Mutating a minibinder against an archaeal hydrogenase maturation protease

The target was a hydrogenase maturation protease from Archaea.

Target sequence: MTLLVLGLGNDLLGDDGIGLLAAASLEGHLGSRVEIARSGRSGLYLVEELEGYDDAIILDSVLGEQPGRVRELPAAALRPLGPSAHYAGLPEALALARSAGLRVPGRLRIFAVEIGVVQTIGSTPSLAVRSAVDGLVALVKETASAWGYLPTREAIHA

Starting binder sequence: HDELSEDDRSEERAFRRREYRQLRDYILRKVRERHGHHGHGDADELERAIKKLREKFEKFMKKLLQ

Folding the sequences together gives this model.
């Protein structure tokens, strides 16, 4: 069994790079059954990135009113018109891929950091948003431990 | 308001159709790649599998556009 932790975003767009930054901070820290990757894709285009893994955690940004606030996004219903529209149909698309014989995640969680509308091209994430990295890391480790990829009592000792 | 215009609904369906086509093409390519390394009496099995997948794609498309 393998877990993918997938950071999404664009590191040229300030706070929009927070998923990439969080994924980078996890590189090499979660053992051999957890792979860390980064991508600029979104929506149903992610099926290609997710193929080959038994479970997945996605780290992303989302427009919101409190930059730096961490949220879990639903992988939710077809045709939503809110913050979860970014991932509409992904669970059904993964089920379709699985029925066609592709190995794809059976469990998927999406954690996002709220960011503002205005982003400075070429900048790094703001302090408020960077401060969310520890929260994202904690959620990834908690989920990976709950799914059996990490020891529950000493996951972070080394 | 609580209803989208006909132009807005048409554009939304177009965007969703593009995502669907990309997913369909990716899955069908992966299915064909598995079959292409054998190339024998599997041709009938491949056609049958593709027909079943197209039916599933159609159901998925209807659900995506609702």
């Amino acid at each position: 069994m393998t877990l993918l932790v997938l950071g999404l975003g664009n590191d040229l767009l300030g706070d929009d790079g927070i998923g990439l930054l969080a994924a980078a901070s996890l590189e090499g820290h979660l053992g051999s059954r957890v792979e860390i990757a980064r991508s600029g894709r979104s929506g149903l285009y992610l099926v290609e990135e997710l193929e080959g893994y038994d479970d997945a955690i996605i780290l992303d940004s989302v427009l919101g009113e409190q930059p730096g606030r961490v949220r879990e996004l639903p992988a939710a219903a077809l045709r939503p018109l809110g913050p979860s529209a970014h991932y509409a149909g992904l669970p059904e698309a993964l089920a379709l891929a699985r029925s066609a014989g592709l190995r794809v995640p059976g469990r998927l969680r999406i954690f996002a950091v709220e960011i503002g509308v205005v982003q400075t091209i070429g900048s790094t994430p703001s302090l408020a948003v960077r401060s969310a990295v520890d929260g994202l890391v904690a959620l990834v480790k908690e989920t990976a431990s709950a799914w059996g990829y990490l020891p529950t009592r000493e996951a972070i000792h080394a | 308001h609580d209803e989208l215009s006909e132009d807005d609904r048409s554009e939304e369906r177009a965007f969703r159709r593009r995502e669907y086509r990309q997913l369909r093409d990716y899955i069908l390519r992966k299915v064909r790649e598995r079959h292409g390394h054998h190339g024998h009496g599997d041709a009938d099995e491949l056609e049958r599998a593709i027909k079943k997948l197209r039916e599933k794609f159609e159901k998925f498309m209807k659900k995506l556009l609702q």

All structures and binding changes described here were computational predictions, not measurements.

The starting binder served as the reference for the first design, which changed leucine 65 to tyrosine. Leu65, in the binder's second helix, made no lasting contact with the target. The mutant was predicted to bind less avidly than the reference and was set aside. Tyr65 found no partner either. The binder's Arg34 gained the target's Gly101 while its Phe60 lost Ala93, so the cost may have been indirect.

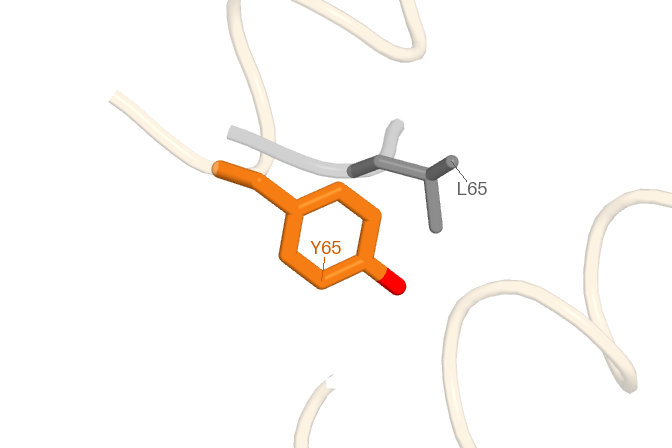
Leucine 65 to tyrosine, with the old binder laid onto the new pose, the old side chain gray and the new one orange; target residues, blue in the close-ups, are too distant to appear. Here and below, any dashes link polar atoms that lie close in one sampled model; the description keeps to bonds found in a majority of the models.

The next design changed lysine 56, which lay against the target's Leu96 from the second helix, to methionine. The mutation brought no predicted shift in binding and was not kept. Met56 retained Leu96 and reached Ser99, but the hydrocarbon stem of lysine had probably served this surface well enough.

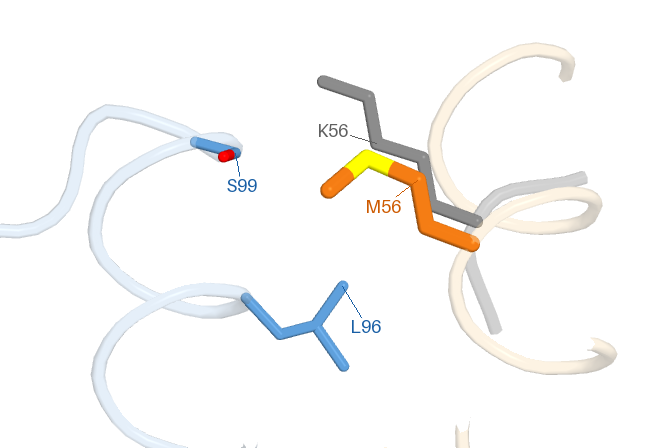
Lysine 56 to methionine, with the target's Leu96 and Ser99.

Glutamate 19 to aspartate, lysine 30 to arginine and lysine 56 to phenylalanine were then combined. On the target, Glu19 had touched Leu44 and Tyr45, Lys30 had met Leu102 and formed a salt bridge with Glu51, and Lys56 had touched Leu96. Predicted association was strongly disfavored relative to the reference. No reliable pose emerged, and the loss could not be assigned to any one mutation.

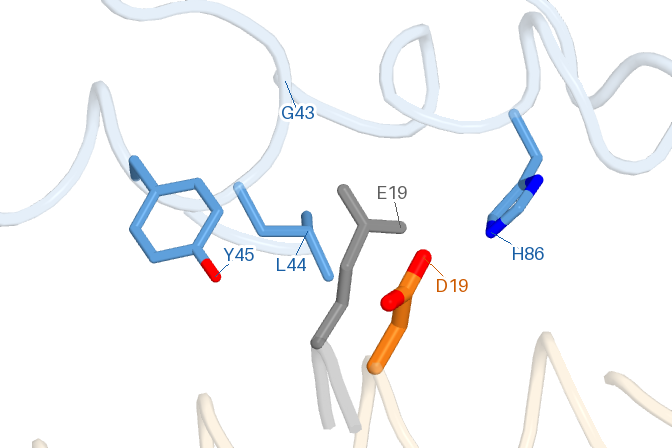
Glutamate 19 to aspartate, with the target's Gly43, Leu44, Tyr45 and His86.

Another design combined leucine 23 to phenylalanine, phenylalanine 57 to valine and leucine 65 to methionine. Leu23, in the first helix, had contacted the target's Val47 and Ala93, Phe57 had contacted Leu96, and Leu65 had no steady partner. The mutant was expected to bind about as well as the reference, which stayed in place. Phe23 added Leu44 and Leu96, Val57 kept Leu96, and Met65 remained free. Enlarging one hydrophobic side chain may have offset shrinking another.

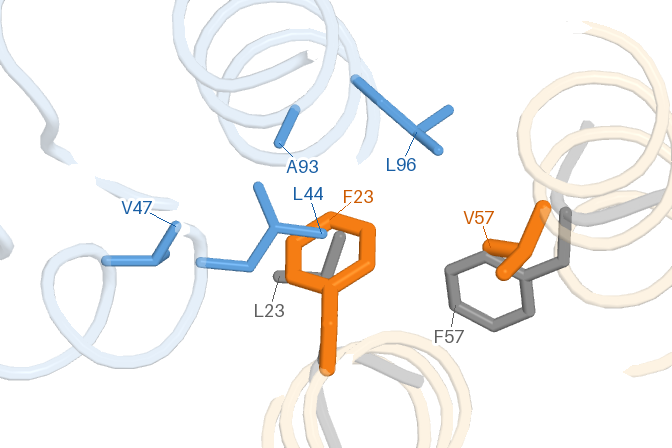
Leucine 23 to phenylalanine and phenylalanine 57 to valine, with the target's Leu44, Val47, Ala93 and Leu96.

Valine 31, which only grazed the target's Ala100 from the first helix, was changed to isoleucine. The result was a steep decline in predicted binding, with no dependable pose. An extra methylene group might have crowded a tight space, but the slight original contact did not explain so large an effect.

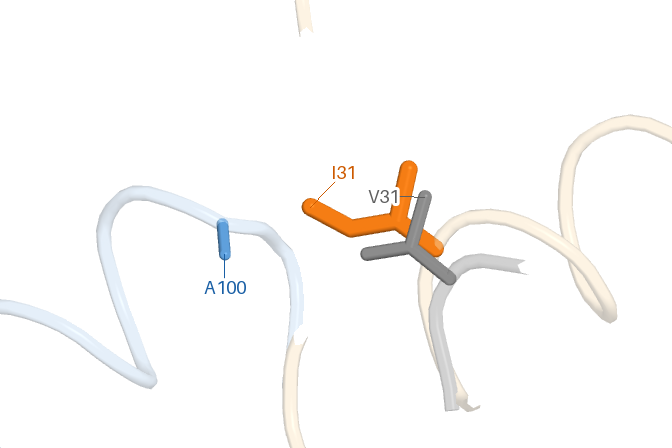
Valine 31 to isoleucine, with the target's Ala100.

Glutamate 19, resting on the target's Leu44 and Tyr45 from the first helix, was next changed to histidine. For this binder, modelled association was heavily disfavored, and the complex could not be placed with confidence. A rigid ring may have fitted poorly where a longer, flexible side chain had lain.

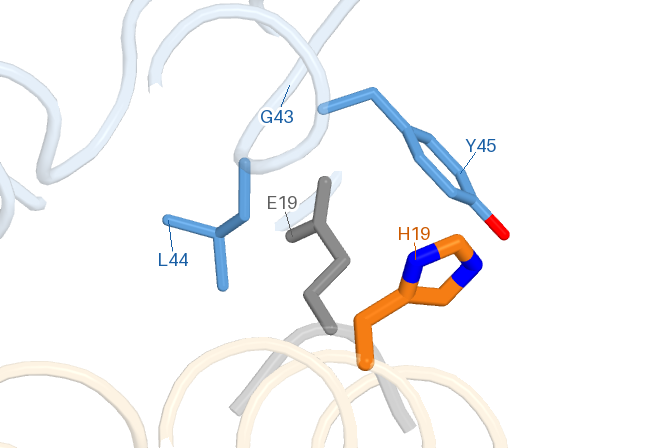
Glutamate 19 to histidine, with the target's Gly43, Leu44 and Tyr45.

Phenylalanine 60 was changed to isoleucine. From the second helix, its ring had spanned the target's Leu44, Glu92, Ala93 and Leu96. The mutant was predicted to bind less avidly than the reference. Ile60 reached only Leu96, and new contacts from the binder's Tyr20, Gln22 and Leu64 did not compensate. The smaller, branched side chain apparently could not cover this largely hydrophobic patch.

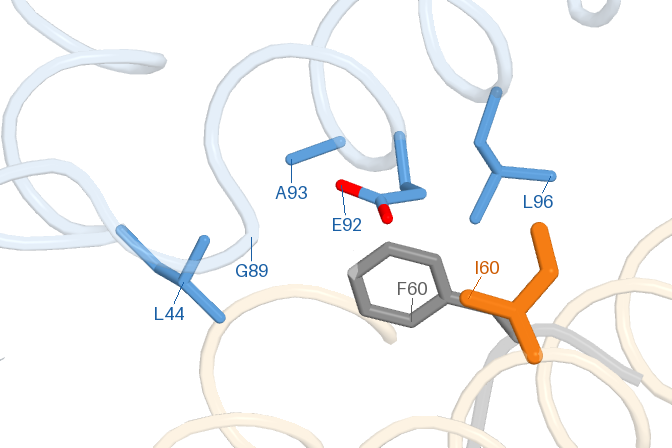
Phenylalanine 60 to isoleucine, with the target's Leu44, Gly89, Glu92, Ala93 and Leu96.

Glutamine 22, which leaned on the target's Tyr45 from the first helix, was changed to tyrosine. Predicted binding improved, and this design became the reference. Tyr22 kept the Tyr45 contact and formed hydrogen bonds with the target's Arg41 and Glu48. Tyrosine probably suited the site because its ring offered a broad surface while its hydroxyl could both donate and accept hydrogen bonds.

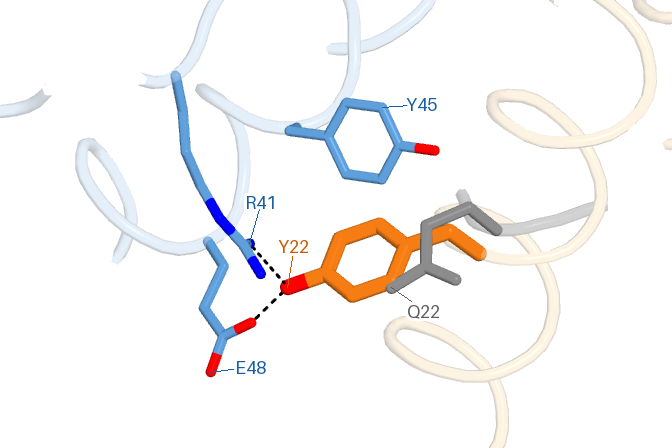
Glutamine 22 to tyrosine, with the target's Arg41, Tyr45 and Glu48.

The binder's arginine 48, in the second helix and without a steady target contact, was changed to alanine. Computed association was favored over the reference, and the mutation was carried forward with Tyr22. Ala48 made no contact either, so the interface offered no explanation. Alanine's strong helix preference or the removal of a positive charge may have helped.

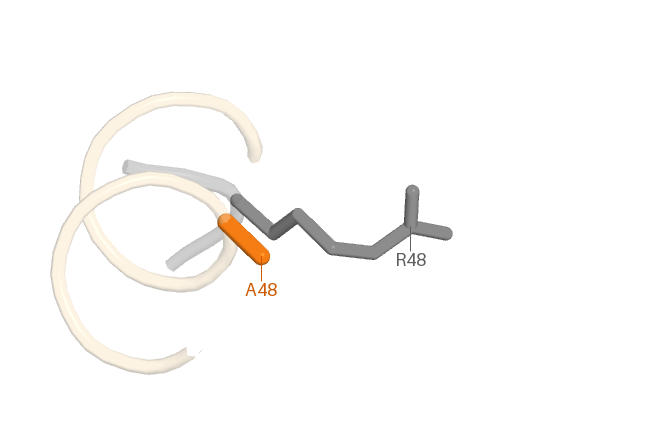
Arginine 48 to alanine, with no target residue close enough to be drawn.

Arginine 16, which touched the target's Tyr87 from the first helix, was changed to tyrosine. The mutant was expected to bind far less avidly than the reference. Tyr16 lay against Pro80 instead, and the binder's Ile27 lost the target's Leu96. The ring may have fitted this loop poorly and disturbed packing farther along the helix.

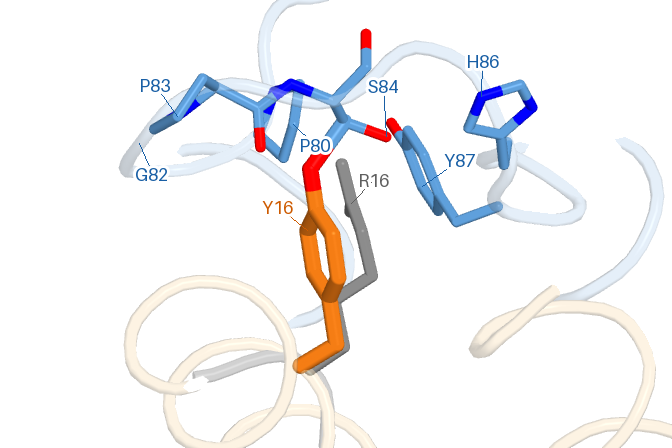
Arginine 16 to tyrosine, with the target's Pro80, Gly82, Pro83, Ser84, His86 and Tyr87.

Glutamate 19 was then changed to glutamine. In the reference, it contacted the target's Leu44 and Tyr45 and formed a hydrogen bond with the Leu44 backbone. No shift in binding was predicted, and the reference was retained. Gln19 reproduced these interactions. Set beside the histidine result, this suggested that shape and hydrogen bonding mattered more here than charge.

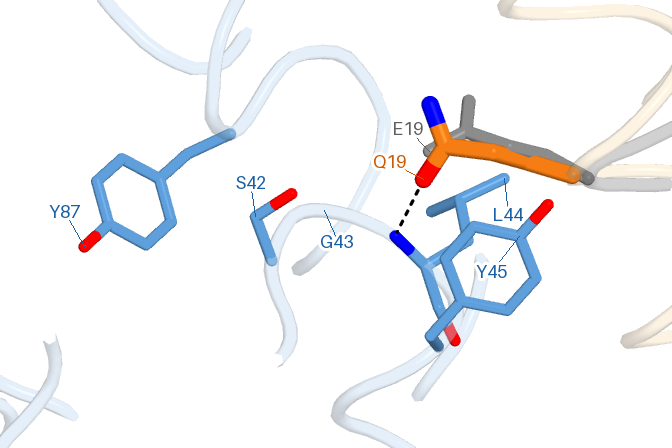
Glutamate 19 to glutamine, with the target's Ser42, Gly43, Leu44, Tyr45 and Tyr87.

Arginine 18, which just brushed the target's Tyr45 from the first helix, was changed to tyrosine. Modelled association was disfavored relative to the reference. Tyr18 came no nearer to a firm contact, and although the binder's Gln66 gained Leu81, its Ile27 lost Leu96. The ring seemed to offer nothing in return for the charged side chain.

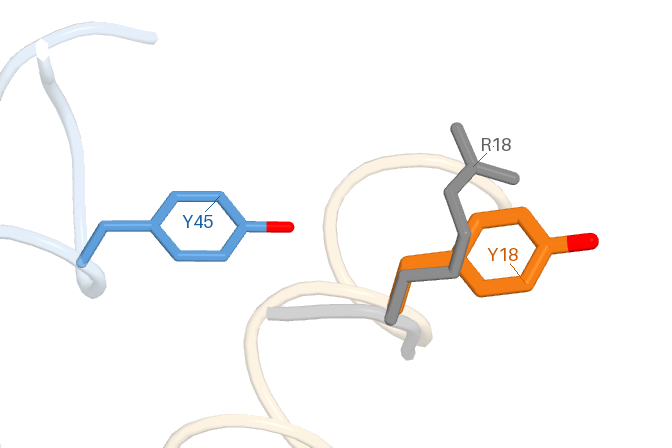
Arginine 18 to tyrosine, with the target's Tyr45.

Phenylalanine 15, a first-helix residue with no lasting target contact, was changed to serine. The mutant was predicted to bind much as the reference did and was not adopted. Ser15 also stayed clear of the target, suggesting that the ring had contributed little.

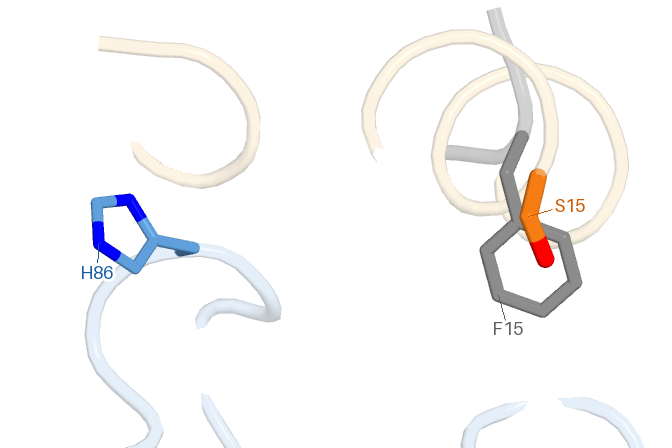
Phenylalanine 15 to serine, with the target's His86.

The same unengaged phenylalanine 15 was changed to leucine. Predicted binding did not shift, and the reference stood. Leu15 made no steady contact, and the binder's Arg34 lost its hydrogen bond to the target's Ala100 backbone without evident cost. Position 15 appeared indifferent to size and polarity.

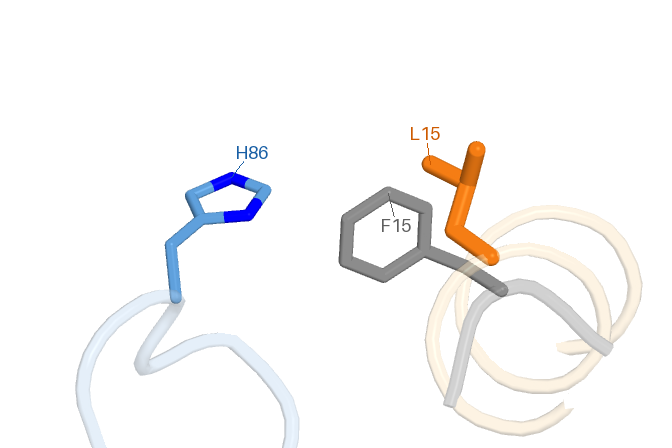
Phenylalanine 15 to leucine, with the target's His86.

Glutamate 19 to glutamine was then combined with lysine 30 to arginine and alanine 49 to phenylalanine. Glu19 had engaged the target's Leu44 and Tyr45, Lys30 had engaged Glu51 and Leu102, and Ala49, in the second helix, had no steady partner. Predicted association was favored over the reference, and all three mutations were carried forward. Gln19 preserved the old contacts, Arg30 kept Leu102 and the salt bridge while also lying along Glu51, and Phe49 reached Ala100. Elsewhere, the binder's Gln66 gained Leu81, Tyr26 lost Leu102, and Arg34 lost its bond to Ala100. Because Gln19 alone had been neutral, the gain probably involved Arg30, Phe49 or both, but their effects were not separated.

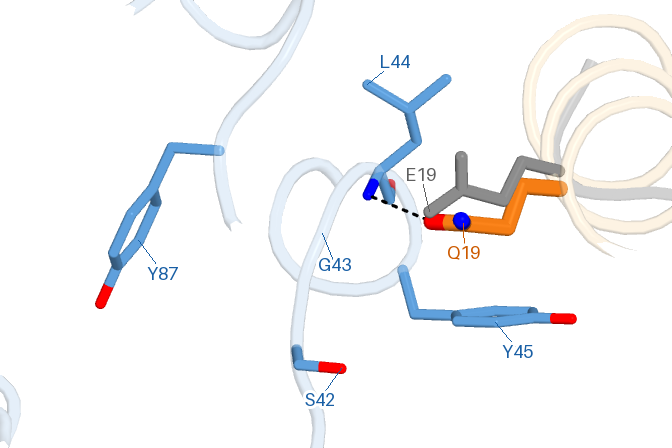
Glutamate 19 to glutamine, with the target's Ser42, Gly43, Leu44, Tyr45 and Tyr87.

The next design combined glutamate 12 to valine, arginine 16 to tyrosine and leucine 64 to methionine. Glu12 had no steady contact, Arg16 now only skimmed the target's Pro80 and Ala88, and Leu64, in the second helix, rested on Leu44. The mutant was expected to bind less avidly than the reference. Val12 reached Leu81, Tyr16 touched Pro80 and hydrogen bonded to its backbone, and Met64 moved to Pro80 and Gly89. Both Met64 and the binder's Phe60 lost Leu44, and Gln66 lost Leu81. The new loop contacts may have been a poor trade for these, although no single mutation could be blamed.

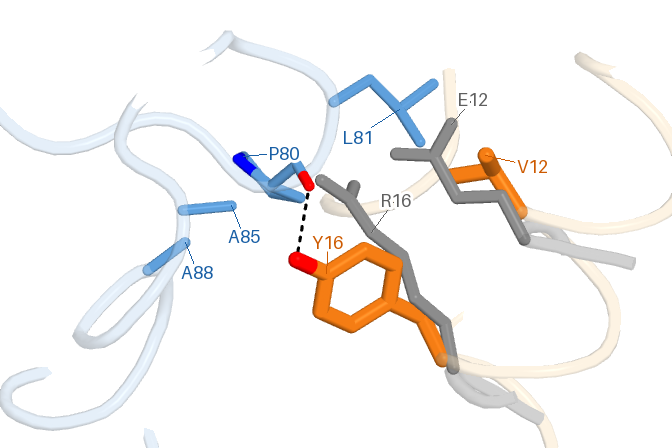
Arginine 16 to tyrosine and glutamate 12 to valine, with the target's Pro80, Leu81, Ala85 and Ala88.

Tyrosine 26 to lysine, phenylalanine 57 to histidine and lysine 63 to glutamate were made together. Tyr26 had lain against the target's Val47 and Glu48 and hydrogen bonded to Glu51, Phe57 had touched Leu96, and Lys63 had touched Pro80. Predicted binding fell sharply, and no trustworthy pose remained. Replacing largely hydrophobic rings with more polar side chains was a plausible cause, though the charge reversal could also have contributed.

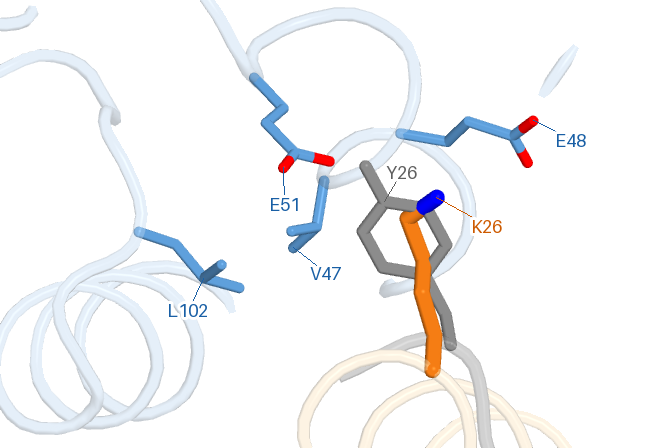
Tyrosine 26 to lysine, with the target's Val47, Glu48, Glu51 and Leu102.

Arginine 16 to leucine was combined with tyrosine 26 to proline and arginine 30 to proline. Arg16 had lightly touched the target's Pro80 and Ala88, Tyr26 had engaged Val47, Glu48 and Glu51, and Arg30 had engaged Glu51 and Leu102. Computed association was strongly disfavored, with no convincing pose. Proline cannot donate a backbone hydrogen bond, so these substitutions probably disrupted the first helix as well as removing partners of Glu51.

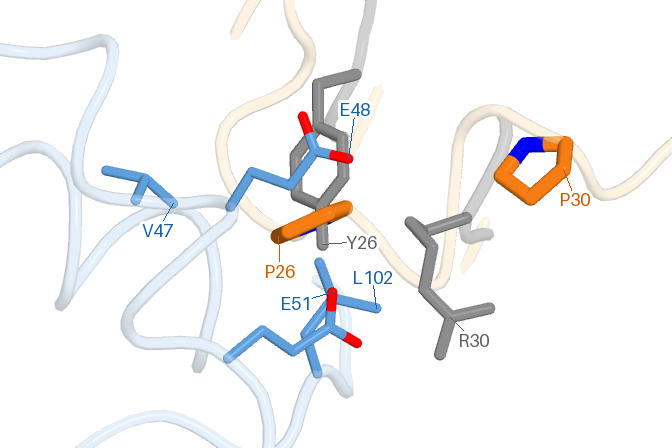
Tyrosine 26 to proline and arginine 30 to proline, with the variant laid onto the earlier design's pose beside the target's Val47, Glu48, Glu51 and Leu102.

Leucine 64, which rested on the target's Leu44, was changed to methionine on its own. The mutant was predicted to bind less avidly than the reference. Met64 left Leu44 for Ala88 and Gly89, and the binder's Tyr20 gained Leu44 while Gln66 lost Leu81. As in the earlier combination, methionine seemed to exchange a good hydrophobic partner for poorer ones.

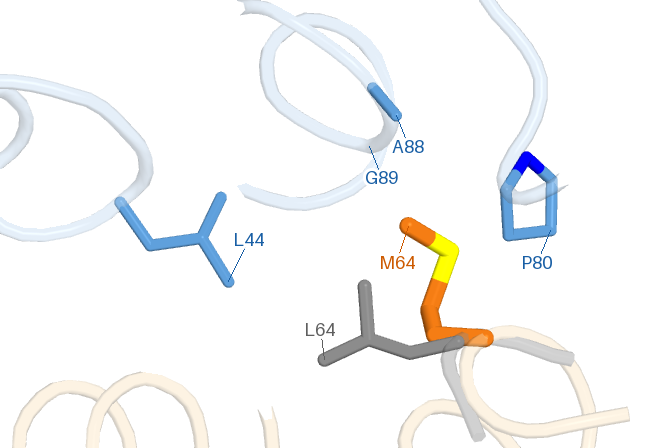
Leucine 64 to methionine, with the target's Leu44, Pro80, Ala88 and Gly89.

The best design therefore carried glutamate 19 to glutamine, glutamine 22 to tyrosine, lysine 30 to arginine, arginine 48 to alanine and alanine 49 to phenylalanine. It was predicted to bind far better than the starting binder, with a confidently modelled interface.

Final binder sequence: HDELSEDDRSEERAFRRRQYRYLRDYILRRVRERHGHHGHGDADELEAFIKKLREKFEKFMKKLLQ

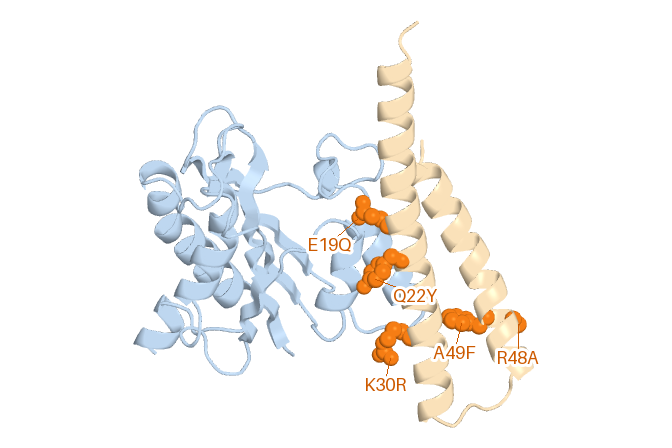
The final complex, with the target pale blue, the binder pale orange and the side chains that differ from the start as orange spheres.

The predictions favored hydrophobic side chains over the target's Leu44, Val47, Ala93, Leu96, Ala97 and Ala100. The binder supplied Leu23, Ile27 and Val31 from its first helix and Phe49, Leu53, Phe57, Phe60 and Leu64 from its second. A broad ring was preferred at position 60 and leucine at 64. Beside this patch, the favored side chains combined packing with polar interactions: glutamate or glutamine at 19 for the target's Leu44 backbone, tyrosine at 22 for Arg41 and Glu48, and tyrosine at 26 with a basic residue at 30 for Glu51. Away from the interface, alanine was preferred to arginine at binder position 48, while position 15 was tolerant.

The predictions disfavored histidine at binder position 19, isoleucine at 31 or 60, methionine at 64, tyrosine at 16, 18 or 65, and the combinations that removed Tyr26, including the one that put prolines in the first helix. Added contacts did not by themselves improve predicted binding, and the favored designs were those that left the hydrophobic patch covered and its polar border paired.